# Reshaping a minibinder interface on a UspA domain protein

The target surface covered by this 93-residue minibinder combines exposed strand edges, hydrophobic side chains from neighboring helices and loops, and several positive charges. It belongs to a UspA domain-containing protein from Actinomycetes.

Target: MSVAVAVTDSPEGRTALDSAAAEARALDTGLLLINLTLHDLTDDEIPRDLEVTLINRSGRGDRDPVAAVIDELHDHAEVGRLVLGVRSRSRVGKVLLGSVAQRLILRSPVPVLTVRVNRSGA

Starting binder: SKNNNYVVLADEKITEPMTKEEAIAKVKELLAEQGLPAPADFDKMVDEAGFEPGGAVIFELLDDEDYEAEAVIALNEDGTYSIPNFQVRRFLR

Modelled complex:
């Protein structure tokens, strides 16, 4: 089983990438890196010690990046987990899903591991 | 904040439709399988969440120095519920 990550242009996107890389190392497996940012990732952003398959989804089709991620997950049956960065919430017990993260959680064919920059309750 | 040094103890996606009460019970069962407590007011948290059809709510079940647990509960368009995500991470020192 390998690990996928969808990287957004945000601090939580970097956290997701770092977490996915750590998990791929622990599992001794490859990383499917789906770049959802508007720029190329630099060499120091891409884990050099892992087998990385890089997919740039920026500018592909006009529908949305969520459909693109779901299609890639279907094309890589070895992927058993999608890592995704989410923002911390201040509302107890409720996070309204209204963006790429919400749609990925609902539509992903594999479990989604959410990671956050900040701890709740600080 | 917590670091990248963790183990994923649970990572579940349950798409089978269920009632709200069944979803609450399933989340409690999944926590118990990990030896973790459910929030004392979890039923109330879910009842007060304000679900919209086709939407979902993330519930922060546990967040301390050693563990992070959360569940996503969705209200489907047909009025049934599902659990698109349940996860538990244990952070290593």

All structures here are models, and effects on binding are predicted from them rather than measured. Each variant is built on and compared with the baseline, the best design so far. Substitutions always refer to the binder.

## D11Y

Binder D11, in strand 1, forms a salt bridge with target R81 and rests against P111. Tyrosine underperforms in silico. It touches both residues but cannot form the bridge, and binder V8 loses contact with R81, suggesting that the bulky ring fits awkwardly.

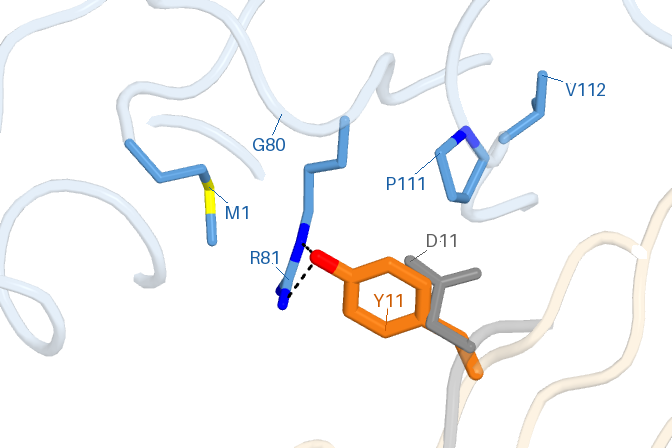
D11Y near target R81 and P111, with the old side chain gray, the new one orange and target residues blue. Dashes in these pictures mark polar contacts in a single prediction; the text goes by what most predictions agree on, which may be fewer bonds.

## D11V and E60V

D11 again gives up its charge, as does E60 in strand 2, which only grazes target R89 and R116. The pair brings a predicted gain and becomes the baseline.

V11 keeps the contact with target P111. V60 nestles against target R91, V92 and R116, and new backbone hydrogen bonds join binder V60 and I58 to target G93 and V95. Valine favors extended backbones and may help the strands pair, although neither substitution can be credited alone.

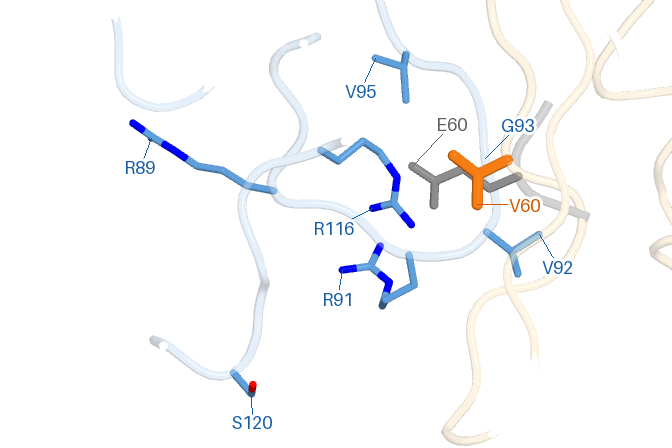
E60V beside target R91, V92, G93 and R116.

## E68H

In binder strand 3, E68 lies against target R116 and forms a salt bridge with it. Predicted affinity is lower with histidine. A hydrogen bond to R116 remains, but it probably cannot replace the attraction between opposite charges.

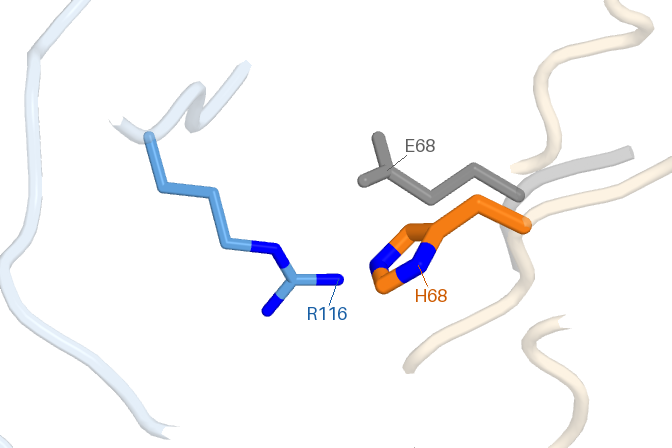
E68H beside target R116.

## K13R and E68H

E68H is now combined with a substitution at K13, which hydrogen-bonds to the backbone of target I105. The result is a predicted loss. R13 reaches target P111 and the S108 backbone, while H68 hardly meets R116. Since E68H also underperforms alone, the missing salt bridge is a plausible cause.

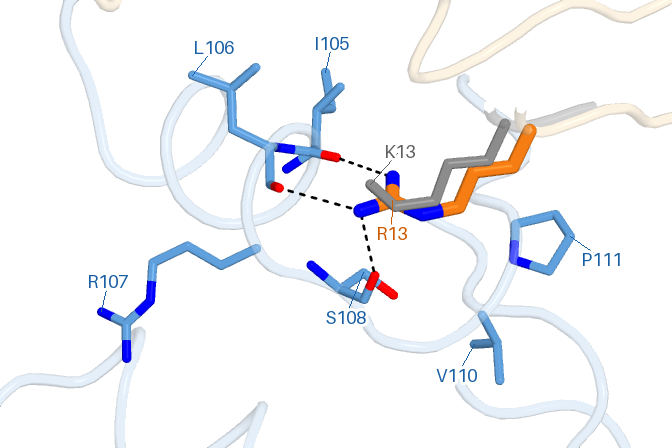
K13R near target I105, S108 and P111.

## S1W

The binder's first residue, S1, makes only glancing contact with target S120. Tryptophan here is expected to reduce affinity. It merely brushes target G121, and the contacts do not explain the loss.

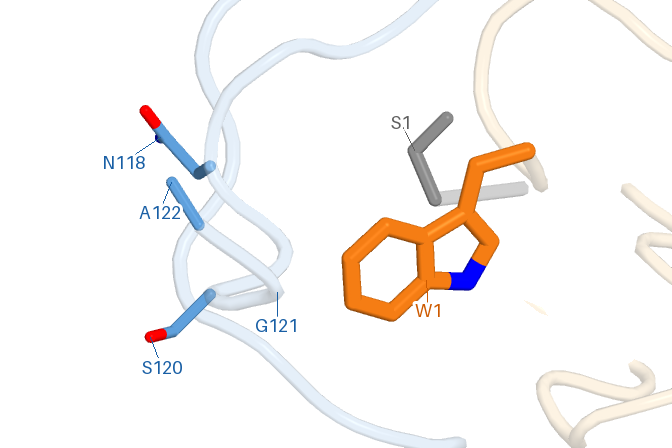
S1W near target S120 and G121.

## L62I and Q87N

Binder L62 scarcely reaches target V92. Q87, in strand 5, sits against target L113 and T114 and hydrogen-bonds to both the backbone and side chain of T114. This variant underperforms in silico.

I62 has no stable partner, and N87 trades target T114 for the V112 backbone. The shorter amide may fit less well, but the two substitutions are not separated here.

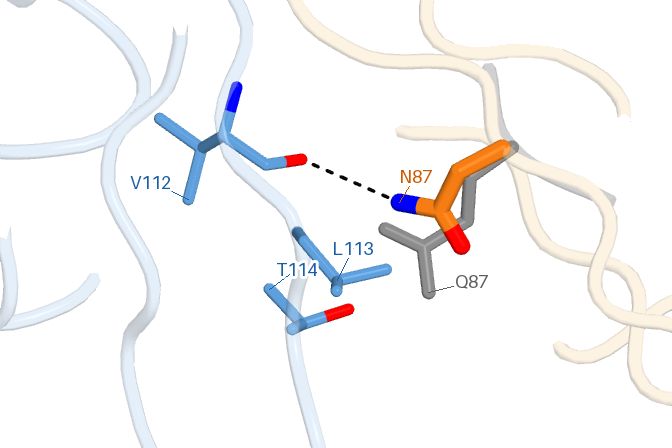
Q87N beside target V112, L113 and T114.

## Q87S

Here Q87, with its two hydrogen bonds to target T114, is replaced on its own. Predicted affinity falls. Serine retains only a faint contact with target L113 and appears too short to engage T114.

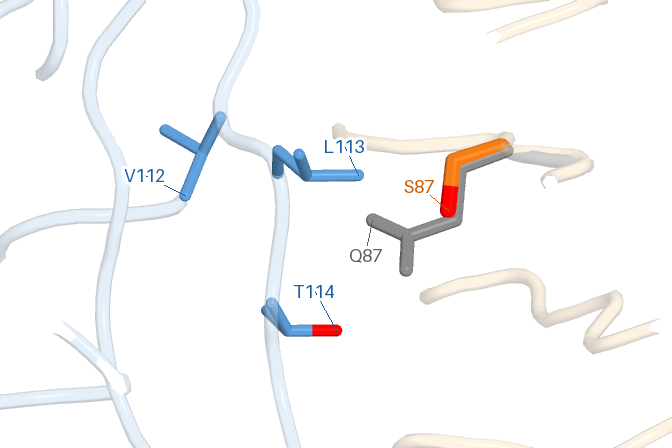
Q87S near target L113 and T114.

## A49G

A49, in binder helix 2, hydrogen-bonds through its backbone to target K94. Glycine leaves predicted affinity essentially unchanged. The bond persists, presumably because it needs no side chain, and the baseline keeps alanine.

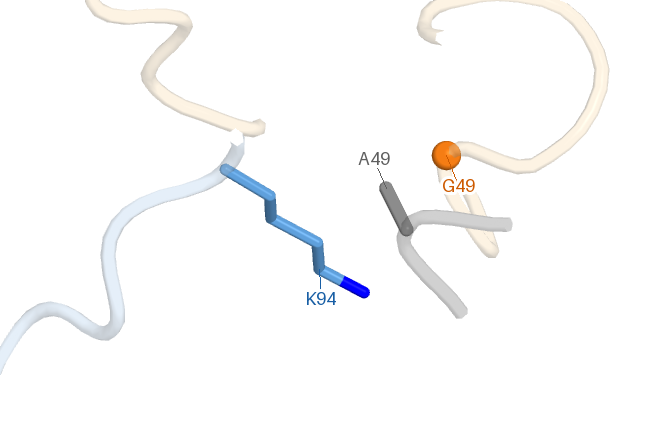
A49G beside target K94.

## K13R

K13, the strand 1 partner of the target's I105 backbone, now changes while binder E68 stays intact. The variant outperforms the baseline in silico and is carried forward.

R13 hydrogen-bonds to the backbones of target S108 and V110. Arginine's broad tip carries several donors, which likely lets it span neighboring carbonyls. Elsewhere, binder N3 gains contacts with target T15, S19 and R116. In the earlier pair, E68H seems to have masked a useful substitution.

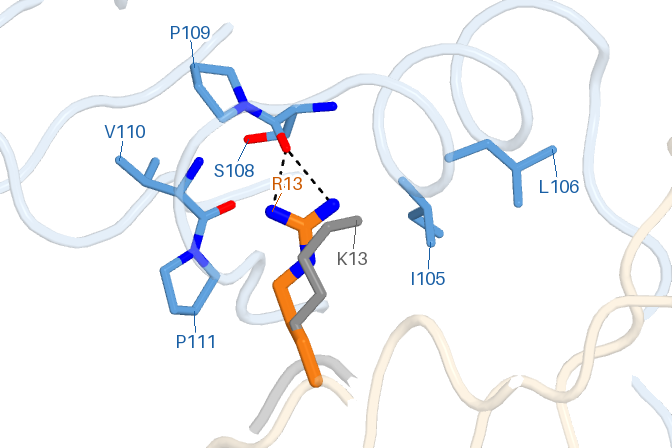
K13R near target I105, S108 and V110.

## V60D

Binder V60 contacts target R91, V92 and R116 and pairs with the G93 backbone. Aspartate produces a predicted loss. It gains a salt bridge to R116 but gives up the packing and the backbone bond, and binder N3 loses its contacts too. The added charge pair apparently cannot compensate.

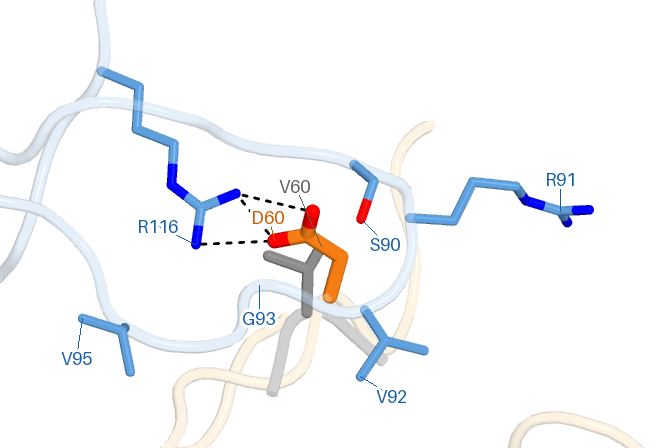
V60D among target R91, V92, G93 and R116.

## N3M and V60D

The same replacement of V60 is joined by one at N3, a loop residue touching target T15, S19 and R116. Together they are expected to reduce affinity. M3 exchanges those partners for target R119, while D60 again holds only its salt bridge. V60D could account for the loss, and methionine does not rescue it.

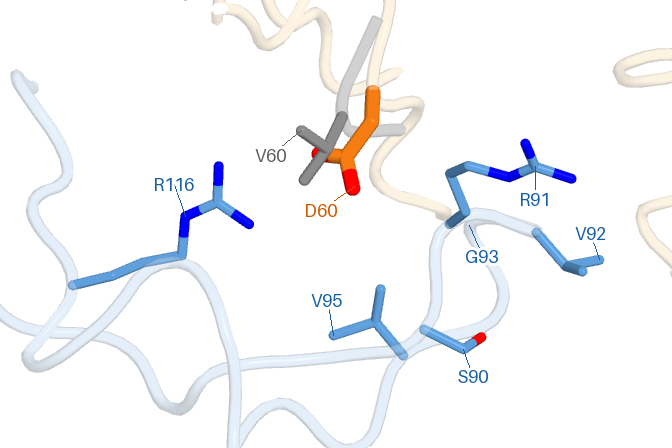
V60D near target R91, G93 and R116.

## I58M

I58, in binder strand 2, pairs with the backbone of target V95 and leans on V95 and L97. Predicted affinity is higher with methionine, which joins the baseline.

M58 preserves these interactions and also reaches target T114, so its longer, flexible side chain probably fills the space better. The contacts of binder N3 disappear despite the gain, suggesting that they are dispensable.

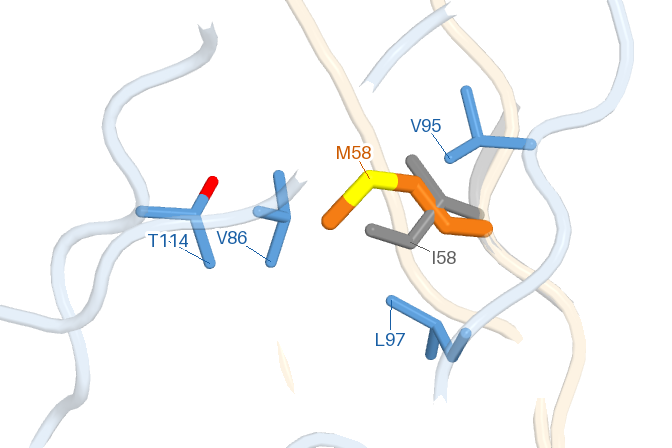
I58M among target V86, V95, L97 and T114.

## Q87Y

An aromatic ring replaces the Q87 amide that bonds twice to target T114. The predicted loss is large. Y87 still contacts target L113 and T114 and bonds to the T114 backbone, but the bond to its side chain is gone. Binder V8 and P84 also lose contacts, hinting that the ring disturbs the wider fit.

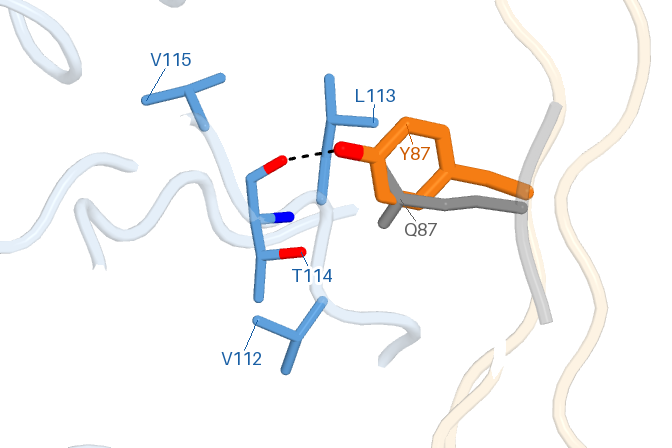
Q87Y beside target L113 and T114.

## F59Y

F59, in binder strand 2, skims target G93 and K94. Tyrosine performs about equally in silico and is not retained. It settles more closely against K94, but that extra contact seems to add little.

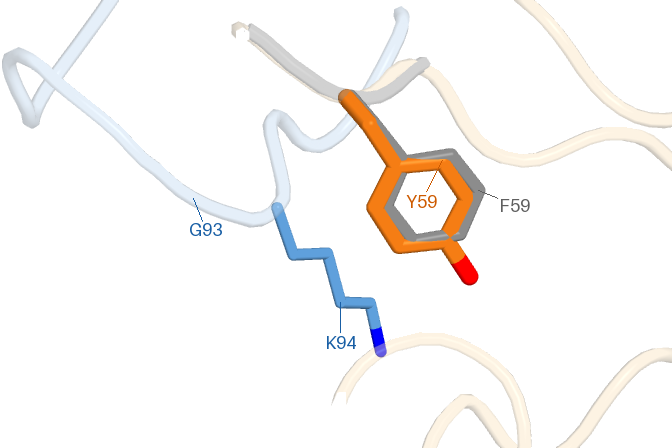
F59Y near target G93 and K94.

## V60E and Q87N

This variant alters both V60, seated against target R91, V92 and R116, and Q87, the partner of target T114. Predicted affinity drops sharply.

E60 keeps the backbone bond to target G93 and adds a hydrogen bond to S88 and a salt bridge to R116, but leaves R91 and V92. N87 makes both hydrogen bonds to target T114 this time, yet no longer packs against it. Binder A56 also loses its bond to target Q102. Extra polar contacts appear not to replace a close fit, though each substitution's share is unknown.

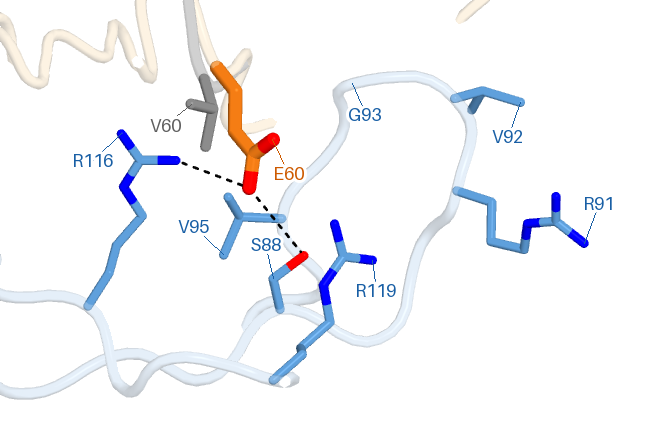
V60E among target S88, R91, V92, G93 and R116.

## N85L

N85, in binder strand 5, hydrogen-bonds to the backbone of target V112. Leucine is predicted to be roughly neutral, so asparagine stays. L85 makes nonpolar contact with target I105 and V112, perhaps offsetting the loss of that bond and of another between binder E70 and target T114.

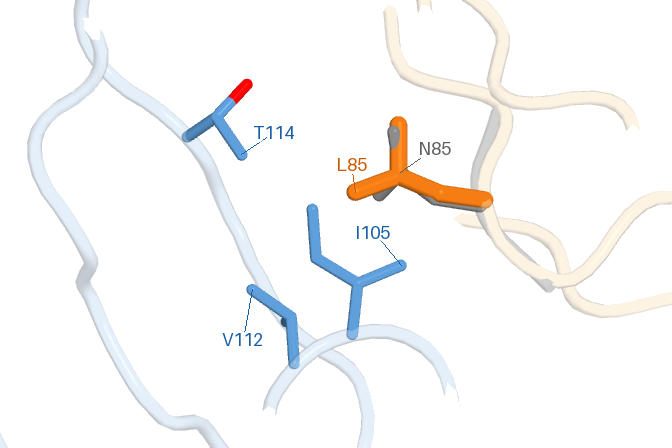
N85L near target I105, V112 and T114.

## A56I

Binder A56 touches target Q102 and L106, and its backbone bonds to Q102. Isoleucine makes no appreciable difference in silico and is not adopted. It adds contacts with target L97 and I105 but loses the hydrogen bond, which may be an even trade.

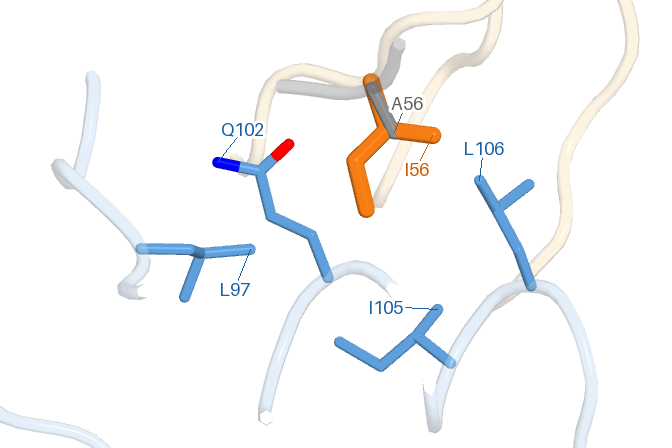
A56I among target L97, Q102, I105 and L106.

## Q87M

Methionine is similar in length to Q87 but lacks the amide that engages target T114. It is expected to reduce affinity greatly. M87 touches only target L113, suggesting that this position needs hydrogen bonding as well as reach.

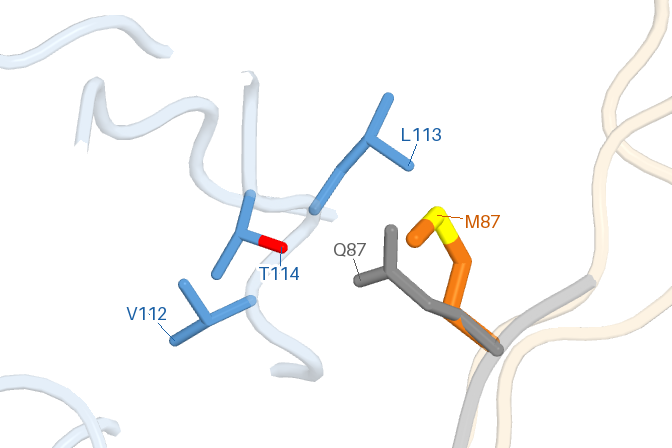
Q87M beside target V112, L113 and T114.

## The resulting design

The best design carries D11V, K13R, I58M and E60V. It far outperforms the starting binder in silico, and its interface is predicted with confidence.

Final binder: SKNNNYVVLAVERITEPMTKEEAIAKVKELLAEQGLPAPADFDKMVDEAGFEPGGAVMFVLLDDEDYEAEAVIALNEDGTYSIPNFQVRRFLR

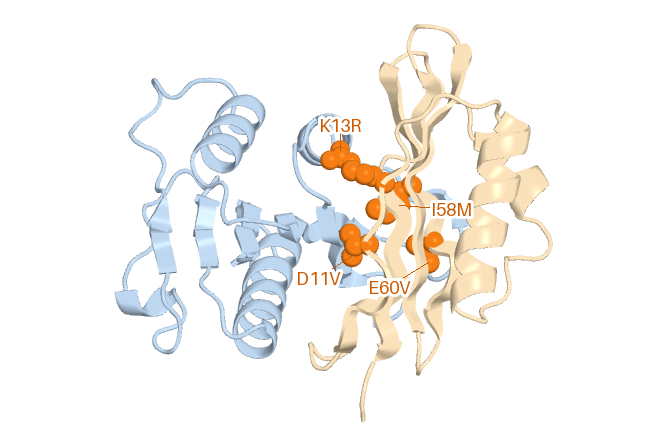
The final complex, with the target pale blue, the binder pale orange and side chains that differ from the start shown as orange spheres.

## What this target wants from a binder

The predictions favor a binder strand that pairs with the backbone of target G93 and V95 and presents nonpolar side chains: a flexible methionine at 58 and a compact valine at 60. Variants with an acid at 60 fare worse, even when it bridges to target R116. Negative charge is better placed at binder 68, which joins D63 and E70 around that arginine.

Two polar positions also carry the modelled interface. Arginine is preferred at binder 13, where it reaches the backbone of target S108 and V110. Glutamine is preferred at 87, where it is the only residue tried that both packs against target T114 and bonds to it twice. Shorter, aromatic or nonpolar replacements there are best avoided, as are tyrosine at 11, histidine at 68 and tryptophan at 1. Binder positions 49, 56, 59 and 85 tolerate the substitutions tried, with no clear predicted benefit.